The starting design was a nanobody that sat against the strands and nearby loops of a carbohydrate binding domain-containing protein from Terrimicrobium sacchariphilum. All structures and binding changes here were predicted by computation rather than observed. Numbering is sequential along each chain.

Target: MSDGEETPTGWVCSSFRDSSPLVLTRDTEVFATGPASLRVHAESAEAQGNVSQTFVAPGGTFTVAGSIKADKSLRATVQLQEKNDAGERIASHEIAAGKEDWKTFEKTITLQDQTARCVLILNVKGQGNAWLDEIVVK

Starting nanobody: EVKLVESGGGLVQPGGSLRLSCAASGSIFSLFLMGWYRQTPGKQRDLVADIMMGDFTDYGDSVKGRFTISRDNTKNTVYLQMNSLKPEDTAVYYCYGYDDNGRKYWGQGTQVTVSS

Co-folded model of the target and the binder:
Amino acid sequence: MSDGEETPTGWVCSSFRDSSPLVLTRDTEVFATGPASLRVHAESAEAQGNVSQTFVAPGGTFTVAGSIKADKSLRATVQLQEKNDAGERIASHEIAAGKEDWKTFEKTITLQDQTARCVLILNVKGQGNAWLDEIVVK
Amino acid sequence: EVKLVESGGGLVQPGGSLRLSCAASGSIFSLFLMGWYRQTPGKQRDLVADIMMGDFTDYGDSVKGRFTISRDNTKNTVYLQMNSLKPEDTAVYYCYGYDDNGRKYWGQGTQVTVSS
Repeated sequence: MSDGEETPTGWVCSSFRDSSPLVLTRDTEVFATGPASLRVHAESAEAQGNVSQTFVAPGGTFTVAGSIKADKSLRATVQLQEKNDAGERIASHEIAAGKEDWKTFEKTITLQDQTARCVLILNVKGQGNAWLDEIVVK
Repeated sequence: EVKLVESGGGLVQPGGSLRLSCAASGSIFSLFLMGWYRQTPGKQRDLVADIMMGDFTDYGDSVKGRFTISRDNTKNTVYLQMNSLKPEDTAVYYCYGYDDNGRKYWGQGTQVTVSS
């Protein structure tokens, strides 16, 4: 495995207007289950934004599982949004909130019939780091 | 179009309490973050409190321990319980929020006056 500062594949990092940039990297030093985790870094005290991954809706009921960790100074939450064929949000599910110690999460979601895509989102506000690891859609 | 509507301001004696509400109309989904700033004439708006998805809260230093922010996502509403009010808390309180695309919204403001 490379020692990565590379942007992890399939994730989009967006910084909100008028906030500091967010930096998304592969972290080989901090992880729940090795060899690496997804790290989002907020370089200044007023960074706001998210990291997201979009996937085709599996239909019916599925489970989102993973692990989250966040510095006390960086508020971090995981949500999942359902979107229809037109790209409009039709549902939102709060999944987890980051803690200083690694915390596992597992949530079962029943999708609406019209859902075409799901967006898994890590929202952040503050300064420091947040990490995701072991992300599974099953 | 999302609109933020504040309520609950008014006149109260020092040591008293008020509860502010802010509802996000025009959206069926909770905003990523909602809260309040306050402003006195001639000064910049100061953070009072906010609450983020996941129930993370943040408070301005001058209100910690006296004010409590909370939310009710079924009504897309946040509440600010203001206890032990001081004359220095007199200000216009503006609701604000962010949606998931980073768009910022401001309410019209509600006056809170703390005086004998």

In CDR1, F29 rested on target R89, I90 and A91, F32 on target F16 and N123, and L33 on target K125. CDR2 gathered around target R75 with D50, M52 and F56, while M53 and framework R71 and N73 met target E94. In CDR3, Y98 lay against target Q48 and D100 made polar contacts. This design was the current lead until something outperformed it.

The first variant, M52L with F56Y and D100F, sharply reduced predicted binding and had no reliable pose. D100 had formed a salt bridge with target R89 and hydrogen bonds with target N50, Q79 and Q81. Phenylalanine cannot replace the carboxylate's chemistry, though the CDR2 substitutions may have contributed too.

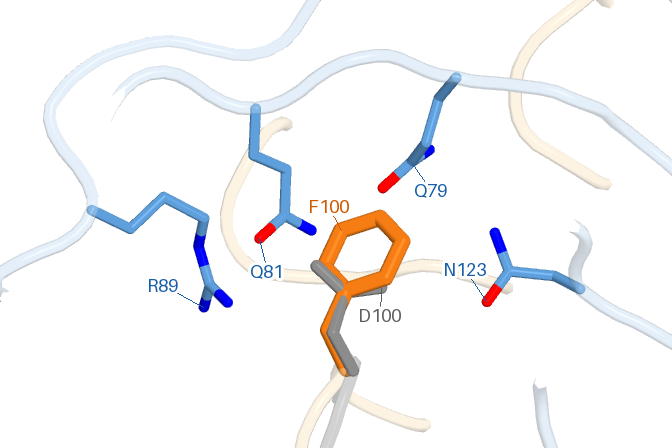
D100F near target Q79, Q81 and R89, with the old side chain gray, the new one orange and target residues blue. Dashes in these pictures mark polar contacts in a single prediction; some don't hold up in repeat predictions, and the text doesn't count them.

S30D with D100F was predicted to be very damaging, again with no dependable pose. CDR1 S30 had no steady target contact to lose, so I would suspect the missing charge at 100, although the added one at 30 could not be cleared.

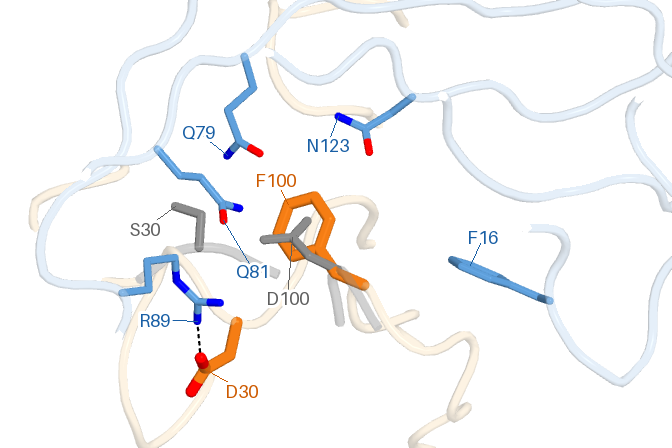
D100F and S30D with target F16, Q79, Q81 and R89.

M52L and F56Y alone also underperformed badly in silico. M52 had lain along target R75, N123, V124 and K125, and F56 against target R75, A76, T77 and A97. Leucine is shorter and branched, and tyrosine adds a hydroxyl, but without a trustworthy pose the contacts could not explain so large a drop.

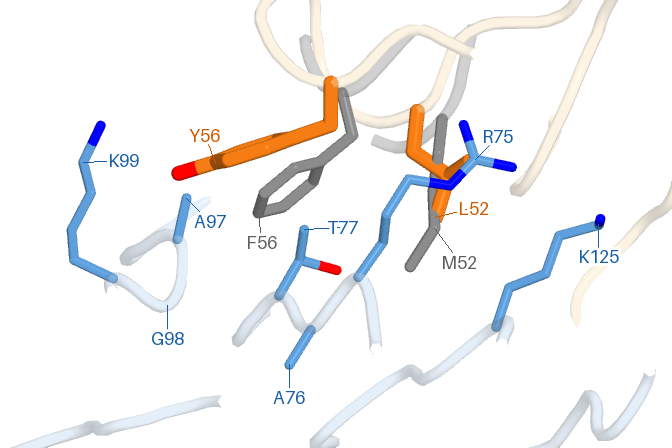
F56Y and M52L laid onto the earlier design's pose, near target R75, T77 and K125.

With M53V and F56Y, the modelled interaction got weaker. Valine lacks the reach that had let M53 touch target Q79 and E94, but its placement was too uncertain to assign blame.

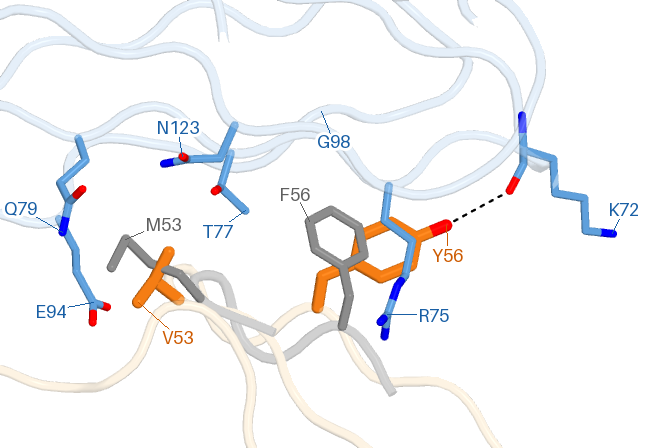
F56Y and M53V with target R75, T77, Q79 and E94.

F29I plus F56G was expected to hurt severely, and the pose was unresolved. Both removed aromatic rings, one from the target's R89 to A91 stretch and one from beside target R75. Lost packing was a plausible cause, perhaps compounded by glycine loosening CDR2.

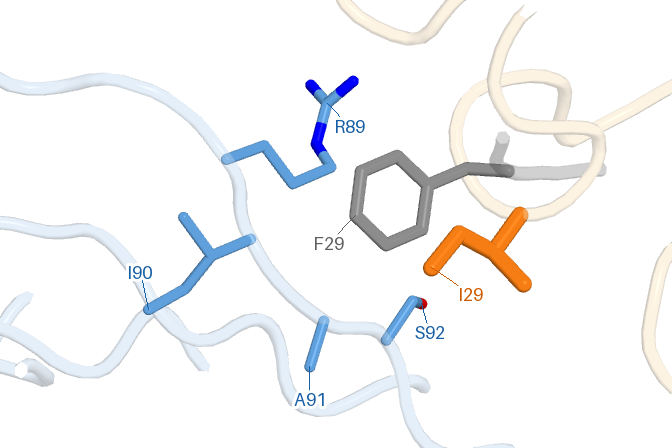
F29I beside target R89, I90 and A91.

Combining S30D, F32Y and M52L reduced predicted binding. This put a hydroxyl on the ring that had touched target F16 and N123, an acid nearby, and a shorter side chain at 52. No reliable pose emerged to separate their effects.

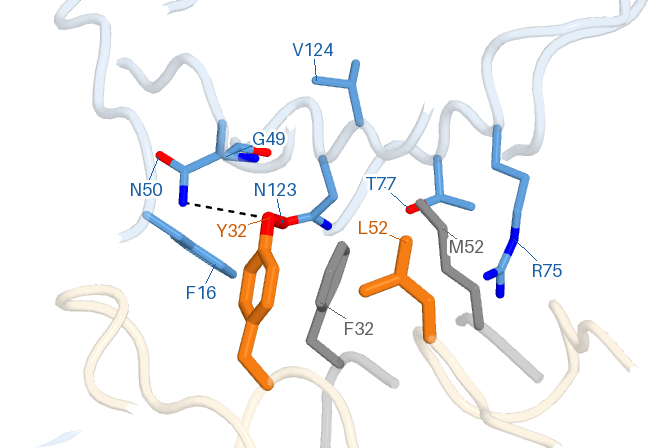
F32Y and M52L with target F16, R75, N123 and V124.

D50L with N101H made the modelled interaction much weaker and left the pose uncertain. CDR3 N101 had only grazed target F16, whereas D50 had a salt bridge to target R75. Trading that counter-charge for a hydrocarbon was the likelier problem.

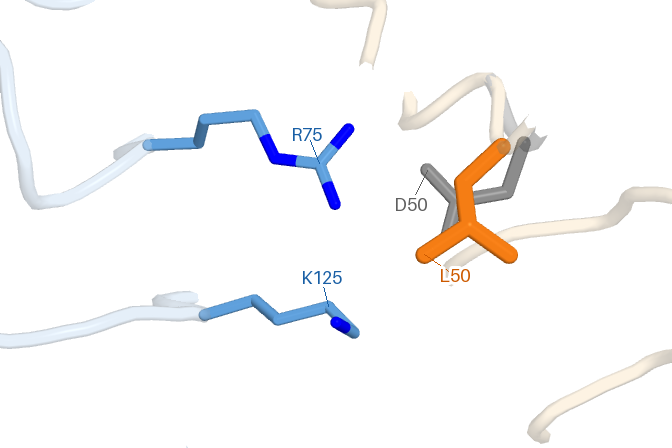
D50L laid onto the earlier design's pose, beside target R75 and K125.

F56Y, D99T and D100F together underperformed heavily in silico, without a settled pose. D99 had been marginal, just brushing target F16, but D100's pairing with target R89 was again made impossible. The starting design remained the current lead.

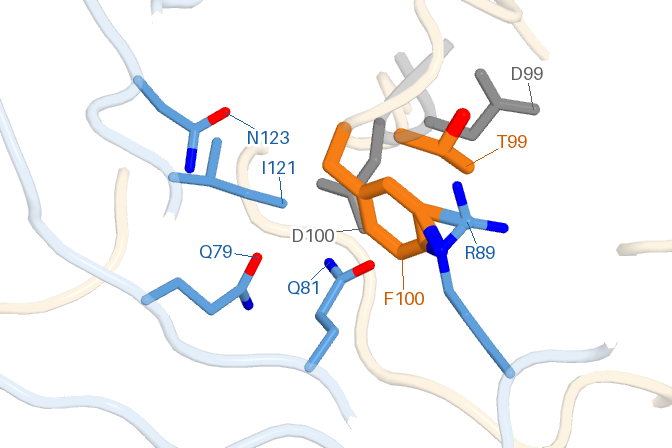
D100F and D99T with target Q79, Q81 and R89.

M53V, F56Y and Y98T greatly improved predicted binding, and all three were carried forward in the current lead. V53 gave up target Q79, kept E94, and gained packing on N123 and a backbone hydrogen bond to T77. Y56 kept the backbone hydrogen bond to target R75 and packed on R75 and T77. T98 touched target F16, where tyrosine had touched Q48.

Elsewhere, binder G54 gained a backbone hydrogen bond to target E94, binder D55 came close to that same acid, and D100 lost its bonds to target N50 and Q79. Since M53V with F56Y had underperformed, Y98T made the difference in this background. My inference is that removing a bulky CDR3 ring let the loops settle differently.

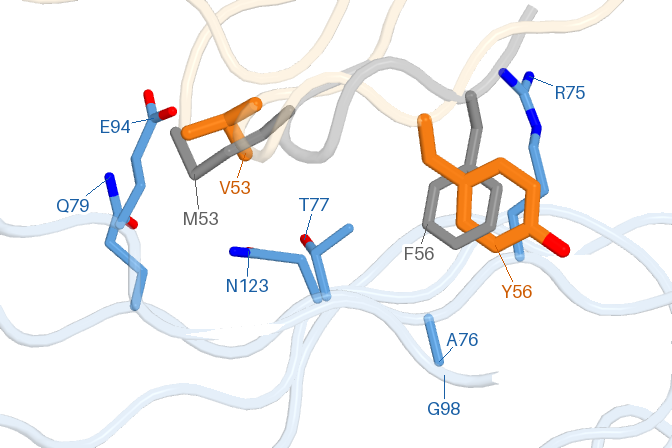
F56Y and M53V with target R75, T77, E94 and N123.

Adding F32Y and M52L was predicted to be advantageous, and this variant became the current lead. F32 had by then been packing on target F16, Q48, N123 and K125. Y32 kept all but K125 and added hydrogen bonds to the backbone of target G49 and V124, which suits a hydroxyl at the tip of a ring. L52 retained only target R75 and K125, while D50 gained a salt bridge to K125 and G54 lost its bond to target E94.

The same pair had hurt alongside S30D in the starting design, so either that acid or the different background probably mattered.

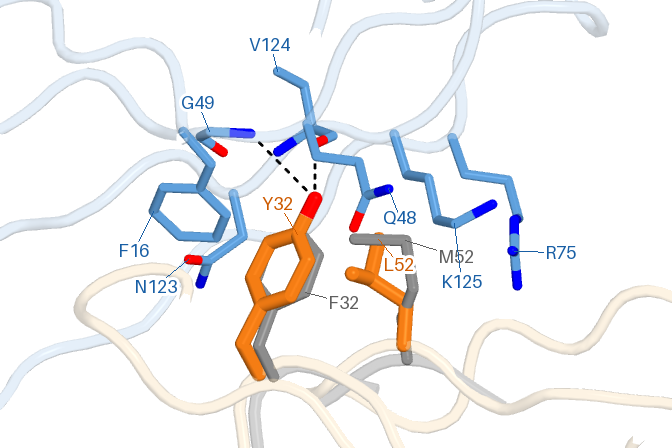
F32Y and M52L with target F16, G49, R75, V124 and K125.

T57V with D99S reduced predicted binding. Before and after, binder position 57 only skimmed target R75 and position 99 only skimmed target F16, so the contacts did not explain the loss.

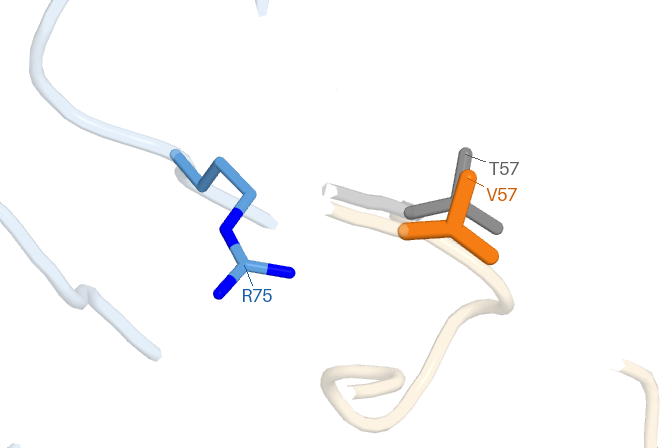
T57V beside target R75.

For Y32F, V53M and D99T, the modelled interaction got far weaker and no pose was dependable. Reverting 32 removed the hydroxyl available to target G49 and V124, and reverting 53 put a longer chain where valine had fitted by target T77 and N123. Either could have mattered, as could D99T.

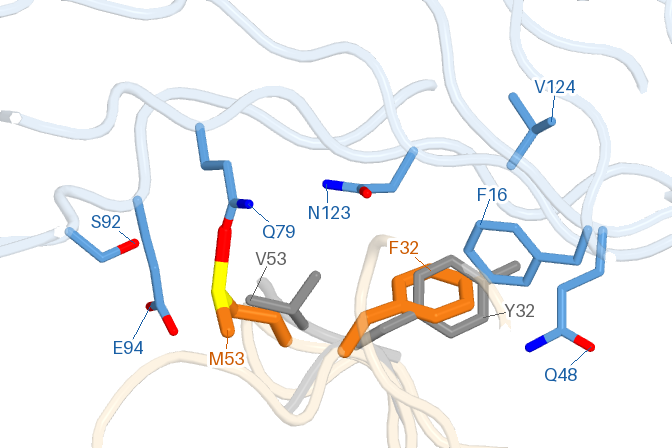
Y32F and V53M with target F16, E94, N123 and V124.

G54S plus N101T was predicted to be highly damaging. G54 had only lightly touched target T77 and E94, and N101 target F16. With the pose unresolved, contacts offered little explanation, though CDR2 may have needed glycine's backbone freedom.

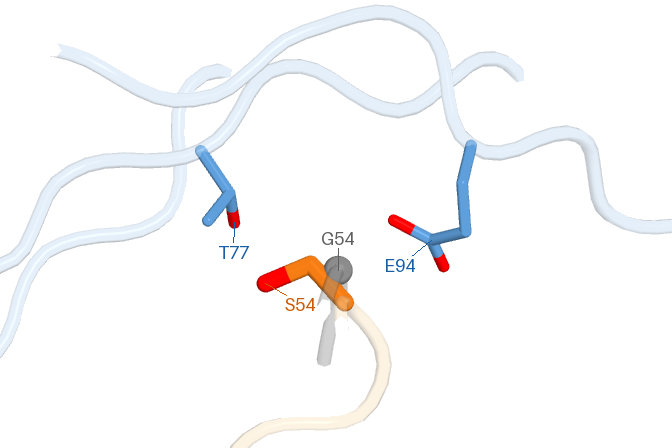
G54S beside target T77 and E94.

L52M, Y56F and D58A underperformed by a wide margin in silico. M52 and F56 recovered their broader original packing, D100 regained its bond to target N50, and D55 moved away from target E94. However, A58 hardly reached target R75, against which D58 had packed, and framework R71 lost its salt bridge to target E94. Those losses around charged residues may have outweighed the extra packing.

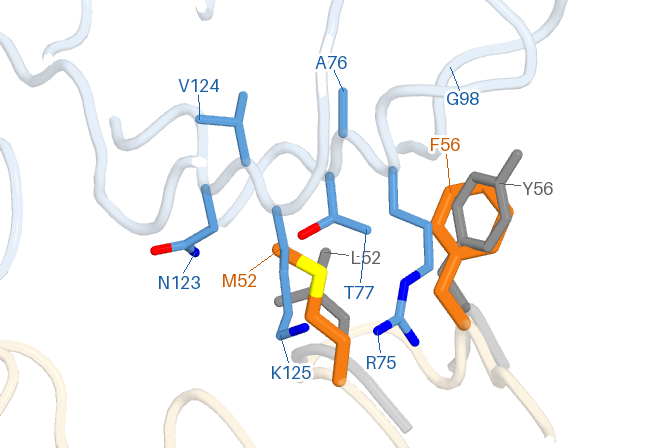
Y56F and L52M with target R75, T77, N123 and K125.

I51Y, D100Y and G102M were expected to hurt greatly and gave no reliable pose. I51 and G102 had scarcely touched target R75 and F16, respectively, so added bulk might have disturbed the loops. Tyrosine at 100 also removed the acid that had engaged target Q81 and R89.

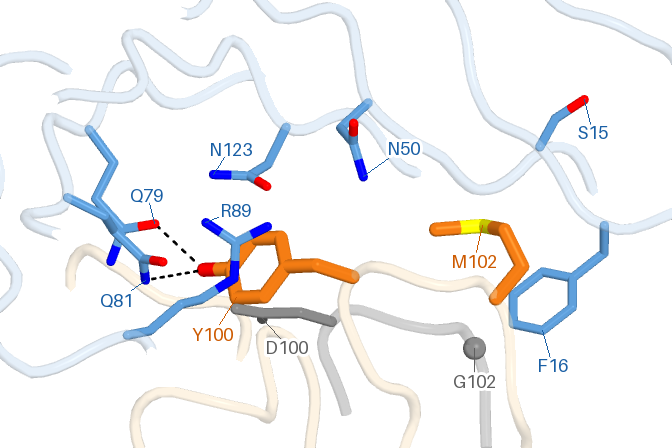
D100Y and G102M with target F16, Q81 and R89.

With Y32S, V53L and D55V, predicted binding fell steeply and the pose was uncertain. Serine could not replace the ring against target F16, Q48 and N123, and leucine enlarged the residue beside target T77. Any relief from removing D55's charge near target E94 was apparently not enough.

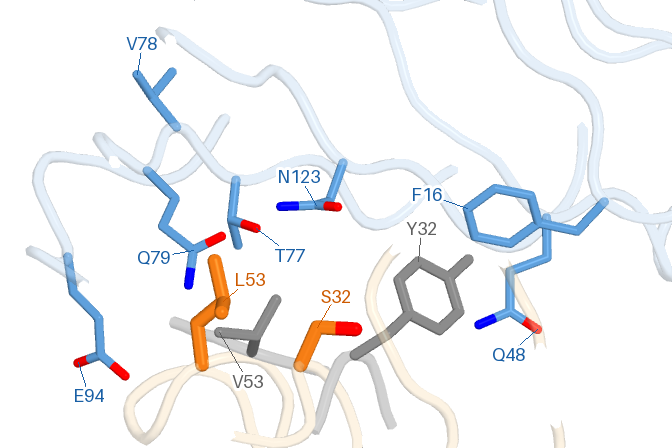
Y32S and V53L with target F16, Q48, T77 and N123.

The best design overall carried F32Y, M52L, M53V, F56Y and Y98T. Its modelled interaction was much stronger than the start's, with a confidently predicted interface.

Final nanobody: EVKLVESGGGLVQPGGSLRLSCAASGSIFSLYLMGWYRQTPGKQRDLVADILVGDYTDYGDSVKGRFTISRDNTKNTVYLQMNSLKPEDTAVYYCYGTDDNGRKYWGQGTQVTVSS

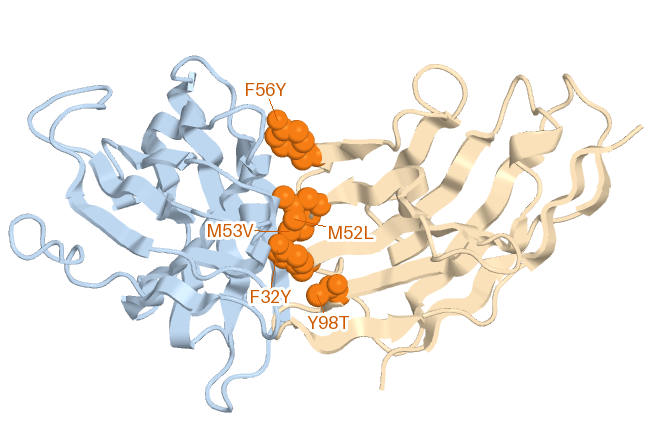
The final complex, with the target pale blue, the binder pale orange and side chains that differ from the start as orange spheres.

For this target, the predictions favored acids facing its basic residues: binder D50 at target R75 and K125, D58 beside R75, and D100 at R89 and Q81, with binder R71 answering target E94. They favored aromatic rings at binder 29, 32 and 56, with the tyrosine at 32 reaching the target's backbone. Compact aliphatic residues at 52 and 53 worked in combination with a small threonine at 98, and glycine was worth keeping at 54.

The predictions argued against replacing D50 or D100 with hydrophobic or aromatic residues, stripping the rings, or assuming that lightly contacting positions were free to change. Substitutions always came in groups, so these preferences are best read as a set: several that underperformed in one background belonged to the best design in another.